The target was a CCHC-type zinc finger protein from Capsicum.

Target sequence: MALAENPKKFTGIDFKRWKQKMFFYLTTLCLQRFTSEDGPEVPKGTSDKGSFVIMEAWKNSDCLCRNYILSGLQDDLYNIYSGTKTSKELWGELEWTYKMKDAGIKKFLIARFPDFKMIDIKYVGVASHHT

Starting minibinder sequence: SPDFSKMTNDEVMQFILDAAVPVVENPKESPEDKMRTHNVVMKGFDVLDSPDKDAKQAVIKELEEAKKLVSPAQAAIISGMIYLLQQ

Structure prediction before any mutation:
Amino acid sequence: MALAENPKKFTGIDFKRWKQKMFFYLTTLCLQRFTSEDGPEVPKGTSDKGSFVIMEAWKNSDCLCRNYILSGLQDDLYNIYSGTKTSKELWGELEWTYKMKDAGIKKFLIARFPDFKMIDIKYVGVASHHT
Amino acid sequence: SPDFSKMTNDEVMQFILDAAVPVVENPKESPEDKMRTHNVVMKGFDVLDSPDKDAKQAVIKELEEAKKLVSPAQAAIISGMIYLLQQ
Repeated sequence: MALAENPKKFTGIDFKRWKQKMFFYLTTLCLQRFTSEDGPEVPKGTSDKGSFVIMEAWKNSDCLCRNYILSGLQDDLYNIYSGTKTSKELWGELEWTYKMKDAGIKKFLIARFPDFKMIDIKYVGVASHHT
Repeated sequence: SPDFSKMTNDEVMQFILDAAVPVVENPKESPEDKMRTHNVVMKGFDVLDSPDKDAKQAVIKELEEAKKLVSPAQAAIISGMIYLLQQ
């Protein structure tokens, strides 16, 4: 059984499910730490060359993690988030934008429009980037 | 295997992930067990929110066959995913 391809792309709907899937995928690749960590711990007394090697290895793995996350985004979302620099920044931006929107927008729309379908929520998410 | 009917869908998903993560992140696990665990979880995720009942049923049938020849720990992960796909 071959390793599964990248998770189905995030369209702006059902962030919780997509986040779980993406995080599990990153965990299989041993990249999950880059979504939450600021940088490597370089031991005191490490030589300048040793410090450089540690920092470059971190940067390379973080770049890979970031690219997997970006590749999991629908093209318009990819374009919005491609300006981030680290996986932690990218992951945090996604969490900030979509955790609150998914819950709050869903409750508002269901209360206001009881027959409203979740498919329509994806277009509202673009407007929130102005705040 | 837990009684999934007494759990929310979020709790069942958390059980699946709590059981699957140690397998896929452990360097001592065989590549075959890592790949099997990864593919069960990802294949389930790919159809979990699909409106296509035939696609879900196809994955359920595949998972039921995979469950027949695995360890009890692997079987529990697979059973959790099948349960979610049936909700």

Every structure and change in binding described here was predicted by computation, and none was measured.

## Step 1: E25R/F45L

The binder swaps E25R/F45L were predicted to impair binding relative to the starting design, which remained the baseline, the best design so far. In the binder's second helix, F45 had lain against target R17, Q20 and K21. The smaller leucine reached only K21, and binder L17 also lost target Q20. In the first helix, E25 had grazed target T27 and Q32, whereas arginine settled against T27 and C30. Losing the broad aromatic ring may have outweighed that gain, although the swaps were not tested separately.

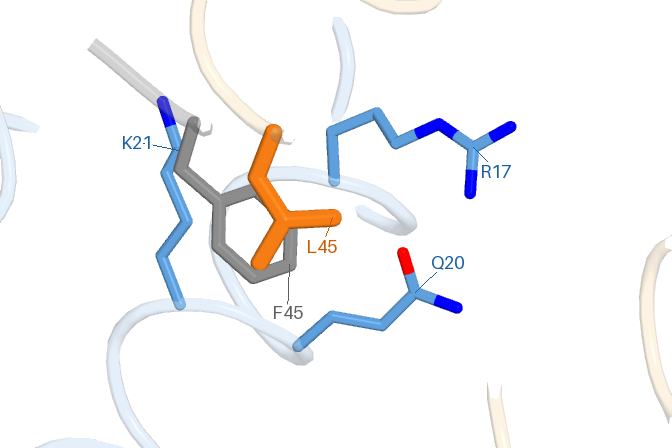
F45L beside target R17, Q20 and K21, with the old side chain in gray, the new one in orange and target residues in blue. Dashes in these pictures mark polar contacts in a single prediction; the discussion ignores those that don't recur across predictions.

## Step 2: M13L/H38R

M13L/H38R came out behind in the prediction and was dropped. Binder H38, in the second helix, had formed a hydrogen bond with target T28. Arginine still touched T28 but made no such bond, suggesting that the compact histidine was better placed to meet the threonine. In the first helix, binder position 13 only brushed target R17 and Q20 with either side chain. Elsewhere, binder E25 gained target T27, while binder V24 and M42 lost target T28 and K21, respectively.

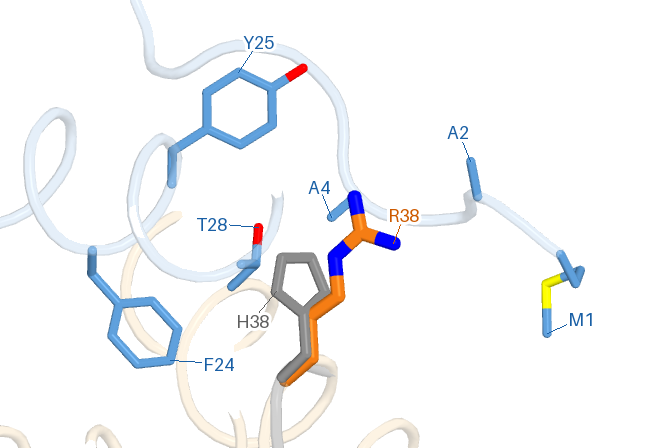
H38R near target F24, Y25 and T28, with the old binder laid onto the new pose.

## Step 3: M35L/N39Y

The second-helix pair M35L/N39Y was computed to be unfavorable, so the baseline stood. Binder M35 had spanned M1 and L3 at the target's N-terminus, but the shorter, branched leucine kept only M1. Neither asparagine nor tyrosine at binder position 39 held a steady contact. Binder H38 gained a hydrogen bond to the backbone of target A4, which apparently did not make up for the lost packing, including that of binder V21 with target T27 and binder M42 with target K21.

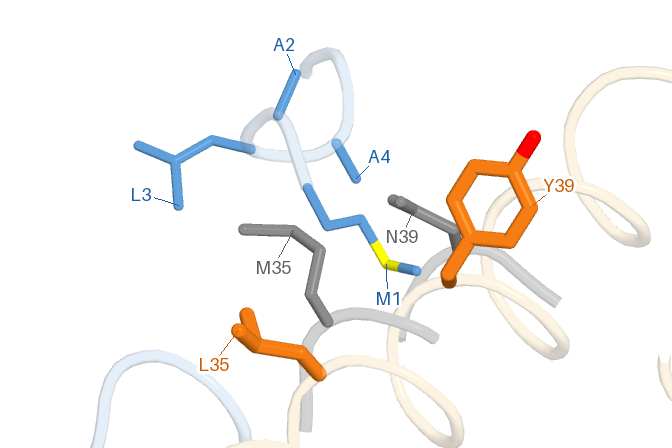
M35L/N39Y with target M1, A2, L3 and A4.

## Step 4: L17M/K68A

L17M/K68A was predicted to improve binding and became the baseline. Methionine at position 17, in the first helix, touched target Q20 and F24 just as leucine had, but the contacts around it shifted. Binder M13 now rested against target Q20, binder I16 against target F24, and binder V24 against target C30. In exchange, binder V21 and V24 left target F24, and V21 also left target T27.

The flexible methionine may have let the helix seat differently. Binder position 68, in the third helix, had no steady target contact before or after, though an indirect contribution from K68A could not be excluded.

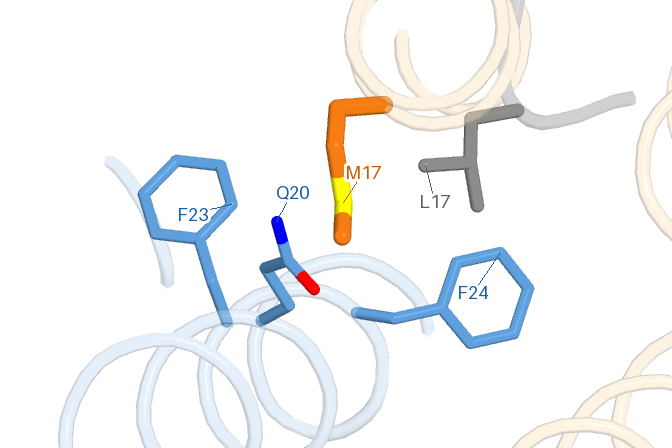
L17M with target Q20, F23 and F24.

## Step 5: L48Y

The single swap L48Y was predicted to be severely damaging and was not kept. At the end of the binder's second helix, tyrosine lay against target R17 as leucine had. The larger changes were in the first helix, where M13 and M17 lost target Q20 and I16 lost target F24. Binder V21 and V24 returned to F24, and binder E25 gained a hydrogen bond to target Q32. A plausible reading was that the bulkier ring shifted the binder and undid much of the arrangement reached in step 4.

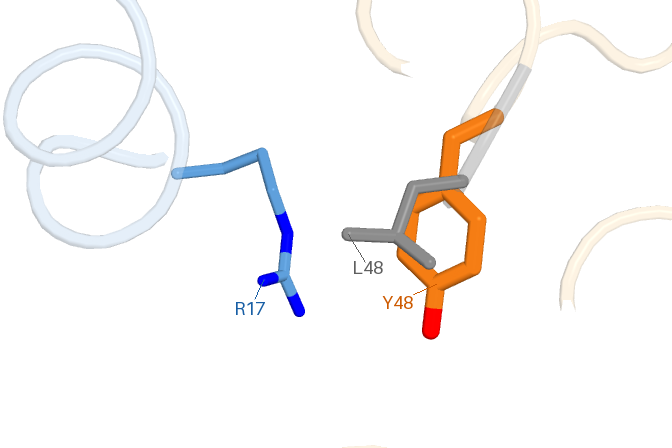
L48Y beside target R17.

## Step 6: D10Y/M13A/L48K

D10Y/M13A/L48K came out far behind the baseline in the prediction and was discarded. The variant could not be placed reliably on the target, so only the old contacts offered clues. Binder D10, in the first helix, had formed a salt bridge with target K16, while binder M13 and L48 had leaned on target Q20 and R17, respectively. The swaps removed a complementary charge, shortened a packing side chain and put a positive charge where an arginine had been the partner. Any of these could have contributed.

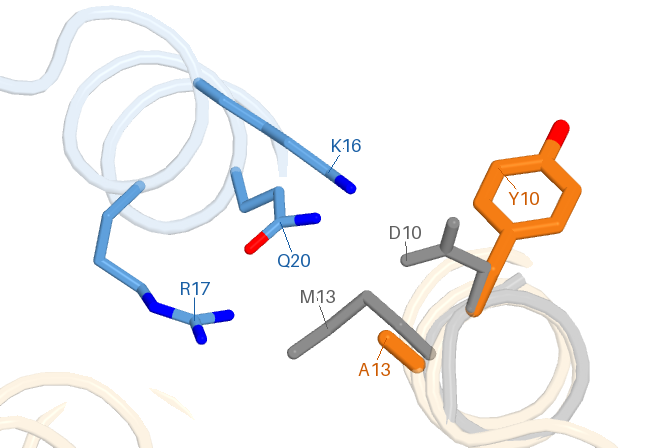
D10Y/M13A near target K16, R17 and Q20, with the variant laid onto the earlier design's pose.

## Step 7: I16V/R36K

The conservative pair I16V/R36K was predicted to be tolerated, with essentially no change in binding, and the baseline stayed as it was. Valine, one carbon smaller than isoleucine, still reached target F24 from the first helix. Binder position 36, in the second helix, kept its positive charge and still had no steady partner. Binder M42 lost its contact with target F24 at no evident net cost.

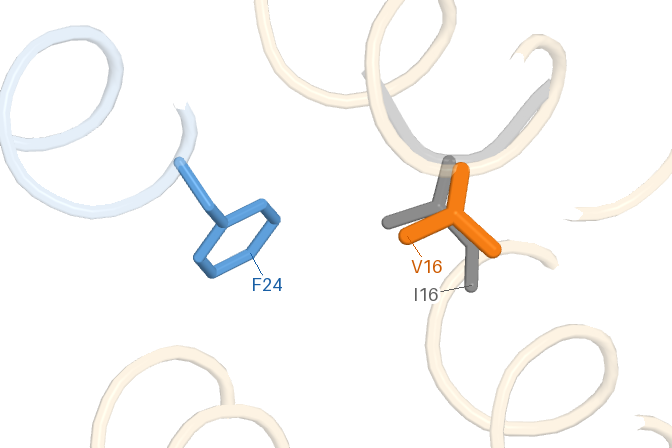
I16V beside target F24.

## Step 8: M35Y/R36I

M35Y/R36I was computed to be strongly unfavorable and was set aside. No dependable bound arrangement emerged. Binder M35 had nestled against target M1 and L3, where a rigid tyrosine might have fitted less easily than a flexible methionine. Binder R36 had no steady contact to lose, but the beta-branched isoleucine might have suited its helix less well. The two effects could not be separated.

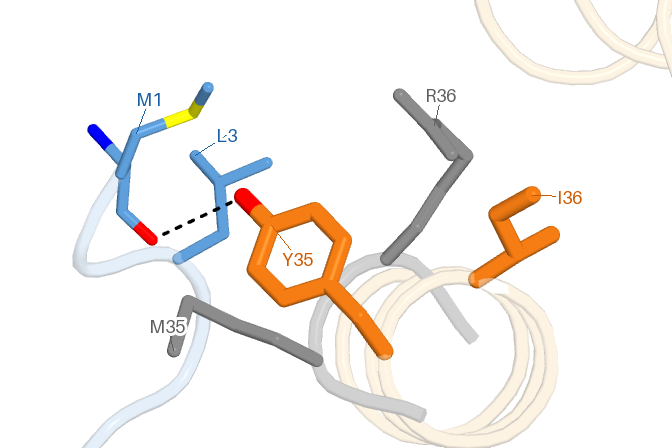
M35Y/R36I with target M1 and L3.

## Step 9: M42N/F45Y

M42N/F45Y was predicted to impair binding greatly, and neither swap was retained. Both positions lay in the second helix, at the center of the interface. In the baseline, binder M42 touched target P7, F24 and Y25, while binder F45 touched target Q20, K21 and F24 and shared a backbone hydrogen bond with K21. The variant's placement was too uncertain to assign contacts. Both swaps introduced polar groups, which are costly to bury without hydrogen-bond partners, and asparagine also had less reach than methionine. Either feature might have explained the result.

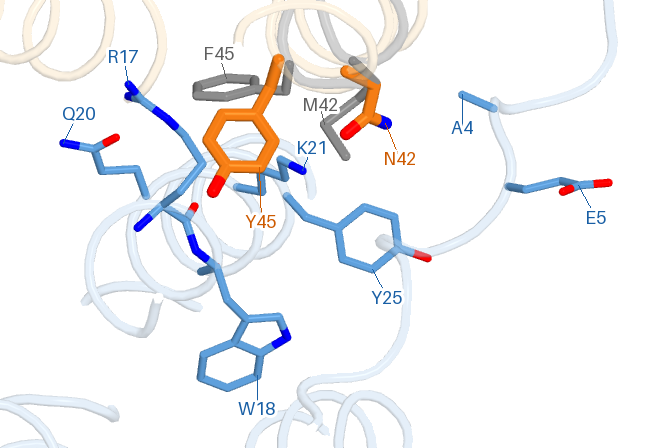
M42N/F45Y near target R17, Q20, K21 and Y25, with the variant laid onto the earlier design's pose.

## Step 10: M13L/S50L

With M13L/S50L, the design fell behind in the prediction, leaving the baseline unchanged. Binder M13 had sat against target Q20, which leucine only skimmed. In the loop after the second helix, S50L removed a faint contact with target Y123. Binder I16, M17 and V24 also lost target F24, Q20 and C30, respectively, as binder V21 and V24 moved back onto F24. This resembled step 5 and suggested that methionine's reach at position 13 helped seat the first helix, although M13L was never tested alone.

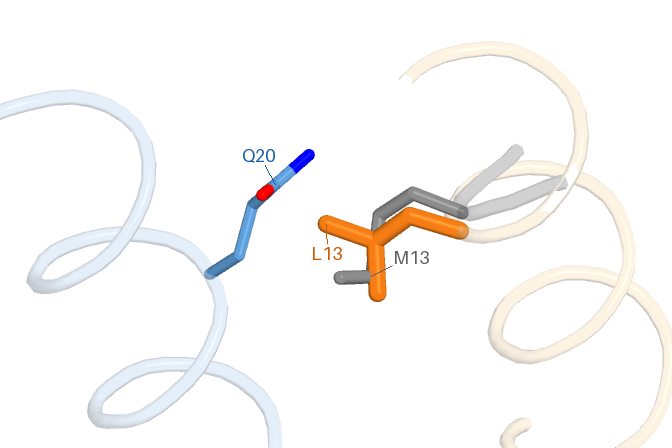
M13L beside target Q20, with the old binder laid onto the new pose.

## Step 11: D10K/N39L

D10K/N39L was predicted to be damaging and was not carried forward. Reversing the charge at binder position 10 removed the salt bridge to target K16, and the lysine found no other steady partner. Binder N39 had lightly touched target A2 and A4, and leucine made fuller contact with A4. The lost charge pairing probably mattered more than this small nonpolar gain.

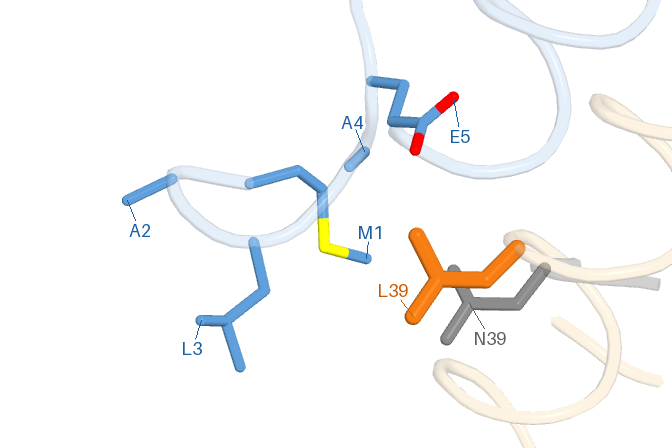
N39L beside target residues M1 through E5.

## Step 12: R36Y/L48D/D49P

The triple swap R36Y/L48D/D49P was computed to be unfavorable, and the baseline held. Binder D49, in the loop, had formed a salt bridge with target R17 and touched target K122, despite lying near the like-charged target D14. Proline kept only packing against R17, and the salt bridge passed to the new aspartate at binder position 48. Binder Y36 made no steady contact, while binder M17 gained target F23.

Moving the acid thus preserved a bridge and removed the close approach of like charges, yet this was not enough. The loss of leucine's nonpolar surface, proline's constraint on the loop or an indirect effect of Y36 could have been responsible.

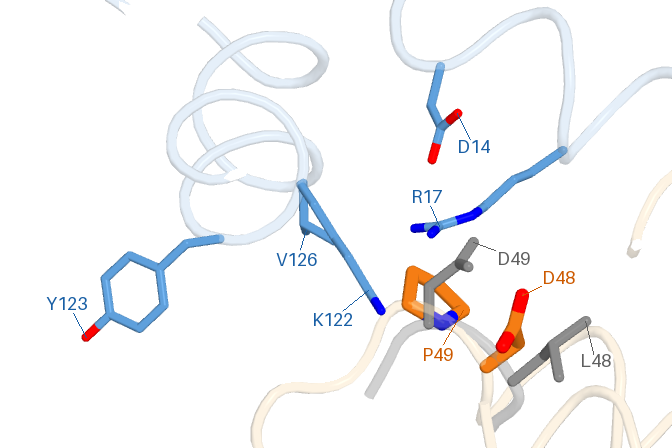
L48D/D49P with target D14, R17, K122, Y123 and V126.

## Step 13: D10T/M35L/D49E

The prediction put D10T/M35L/D49E far behind the baseline, and it was dropped. With no trustworthy model of the complex, any explanation was tentative. Threonine lacked the charge that had paired binder D10 with target K16, and M35L had already been accompanied by the loss of target L3 in step 3. Glutamate kept the charge at binder position 49, but its extra length might have fitted poorly near target R17 and D14.

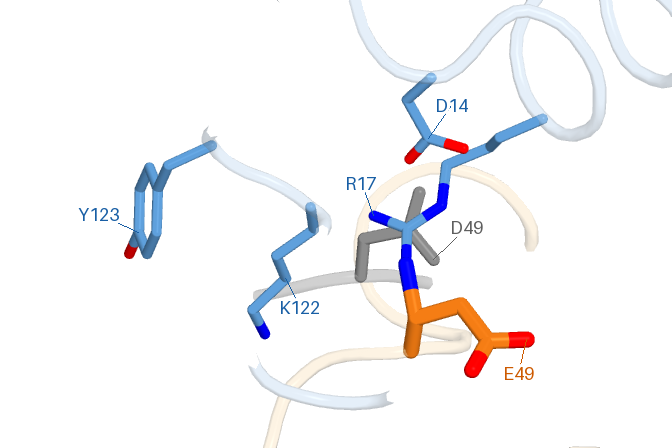
D49E with target D14, R17, K122 and Y123.

## Step 14: N39F

On its own, N39F was predicted to impair binding severely and was rejected. Binder N39 had only brushed target A2 and A4, yet the phenylalanine variant had no well-defined position on the target. A large ring may have been hard to accommodate beside the target's N-terminal segment. The earlier variants with tyrosine or leucine here were consistent with a penalty for bulky, largely nonpolar side chains, although both carried another swap.

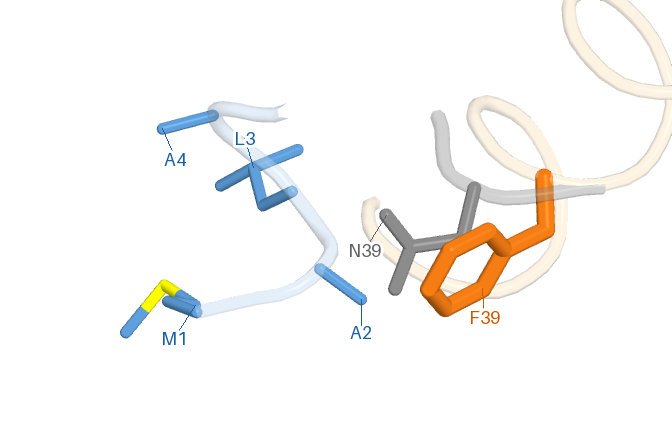
N39F with target M1, A2, L3 and A4.

## Step 15: R36F

R36F, also made alone, was computed to be highly unfavorable and was not adopted. Neither side chain at binder position 36 touched the target steadily, so direct contacts did not explain the outcome. The first helix did show a familiar shift, in which M13 and M17 lost target Q20, and I16 gave way to V21 and V24 on target F24. How the swap brought this about was unclear.

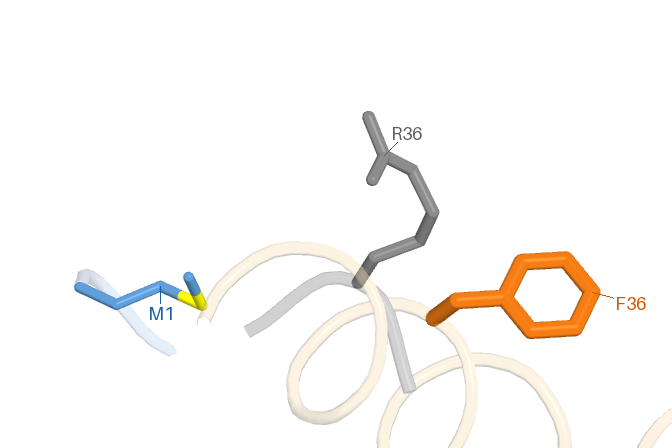
R36F with target M1.

## Step 16: A20F/R36A/N39E

A20F/R36A/N39E was predicted to be advantageous, and all three swaps entered the baseline. In the first helix, A20 had reached only target F24, whereas phenylalanine extended across F24, T27 and T28. Binder V21 gained target T27 and Q32, and binder M17 traded target F24 for F23. Neither A36 nor E39 of the binder made a steady contact.

The new ring was the likeliest source of the gain, since it offered a broad nonpolar face to an aromatic neighbor and to two threonines, each of which carries a methyl group. No variant isolated it, however, so the credit belonged to the set.

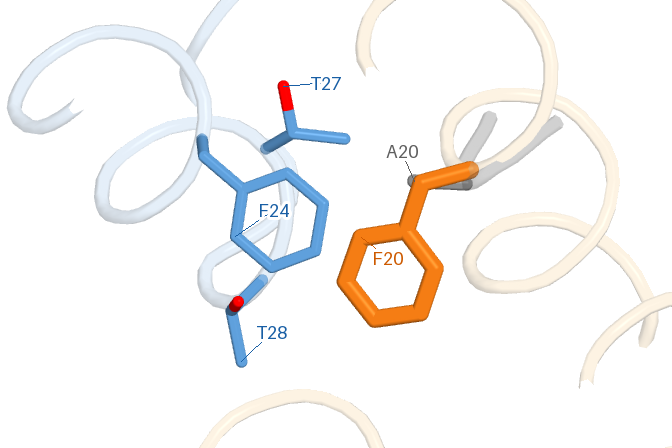
A20F with target F24, T27 and T28.

## Step 17: M17L

M17L, which restored the starting residue, came out ahead in the prediction and was kept. Binder M17 had touched target Q20 and F23. Leucine held both and recovered F24, so its branched end appeared to fit the pair of aromatic rings better. Step 4 had favored the opposite swap, but together with K68A and while binder position 20 was still alanine. The preferred side chain at position 17 may therefore have depended on its neighbors, particularly F20 one helical turn away.

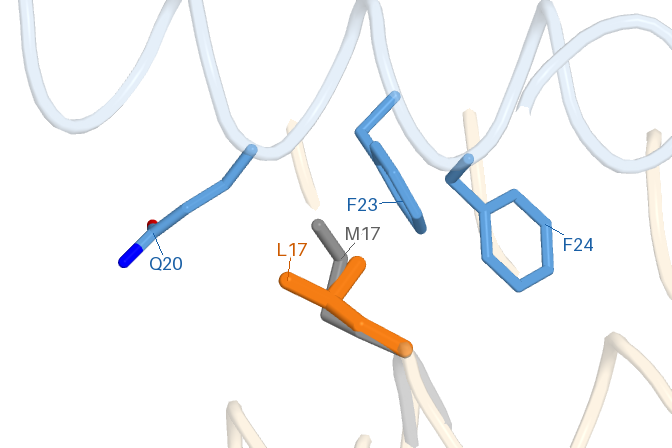
M17L with target Q20, F23 and F24.

## The final design and what the target wanted

The best design was that of step 17. It carried A20F/R36A/N39E/K68A relative to the start and came out far ahead of it in the prediction, with a confidently modelled interface.

Final sequence: SPDFSKMTNDEVMQFILDAFVPVVENPKESPEDKMATHEVVMKGFDVLDSPDKDAKQAVIKELEEAKALVSPAQAAIISGMIYLLQQ

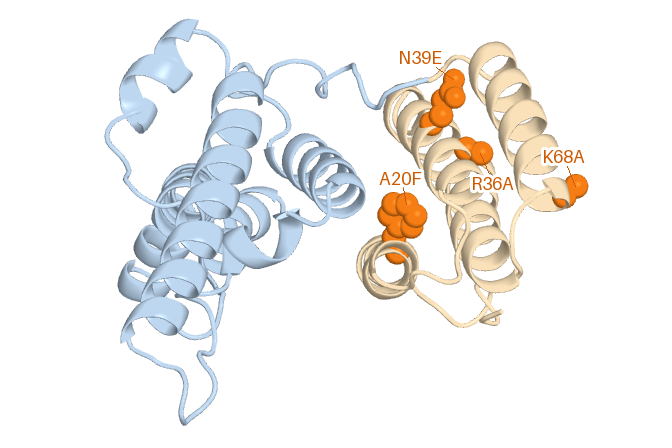
The final complex, with the target in pale blue, the binder in pale orange and side chains that differ from the start as orange spheres.

The predictions favored a nonpolar center built around target F24, which was surrounded by binder I16, L17, F20, V41, M42 and F45. The best combination had aromatic rings at binder positions 20 and 45, leucine at 17 and methionine at 42, while valine appeared acceptable at 16. Around this center, the favored designs kept flexible methionines at binder positions 13 and 35 for target Q20 and L3, and histidine at 38 for a hydrogen bond to target T28. Binder V21 and V24 covered the edge around target T27.

The target's basic residues were best met by acids, with binder D10, D46 and D49 pairing with target K16, K21 and R17, respectively, and binder L48 lying alongside R17. Variants that removed the acid at 10, moved it from 49 to 48 or made the center more polar were disfavored, though always in combined swaps. The clearest warnings came from single swaps, where the predictions argued against tyrosine at binder position 48 and phenylalanine at 36 or 39, even though the last two positions had little or no contact with the target.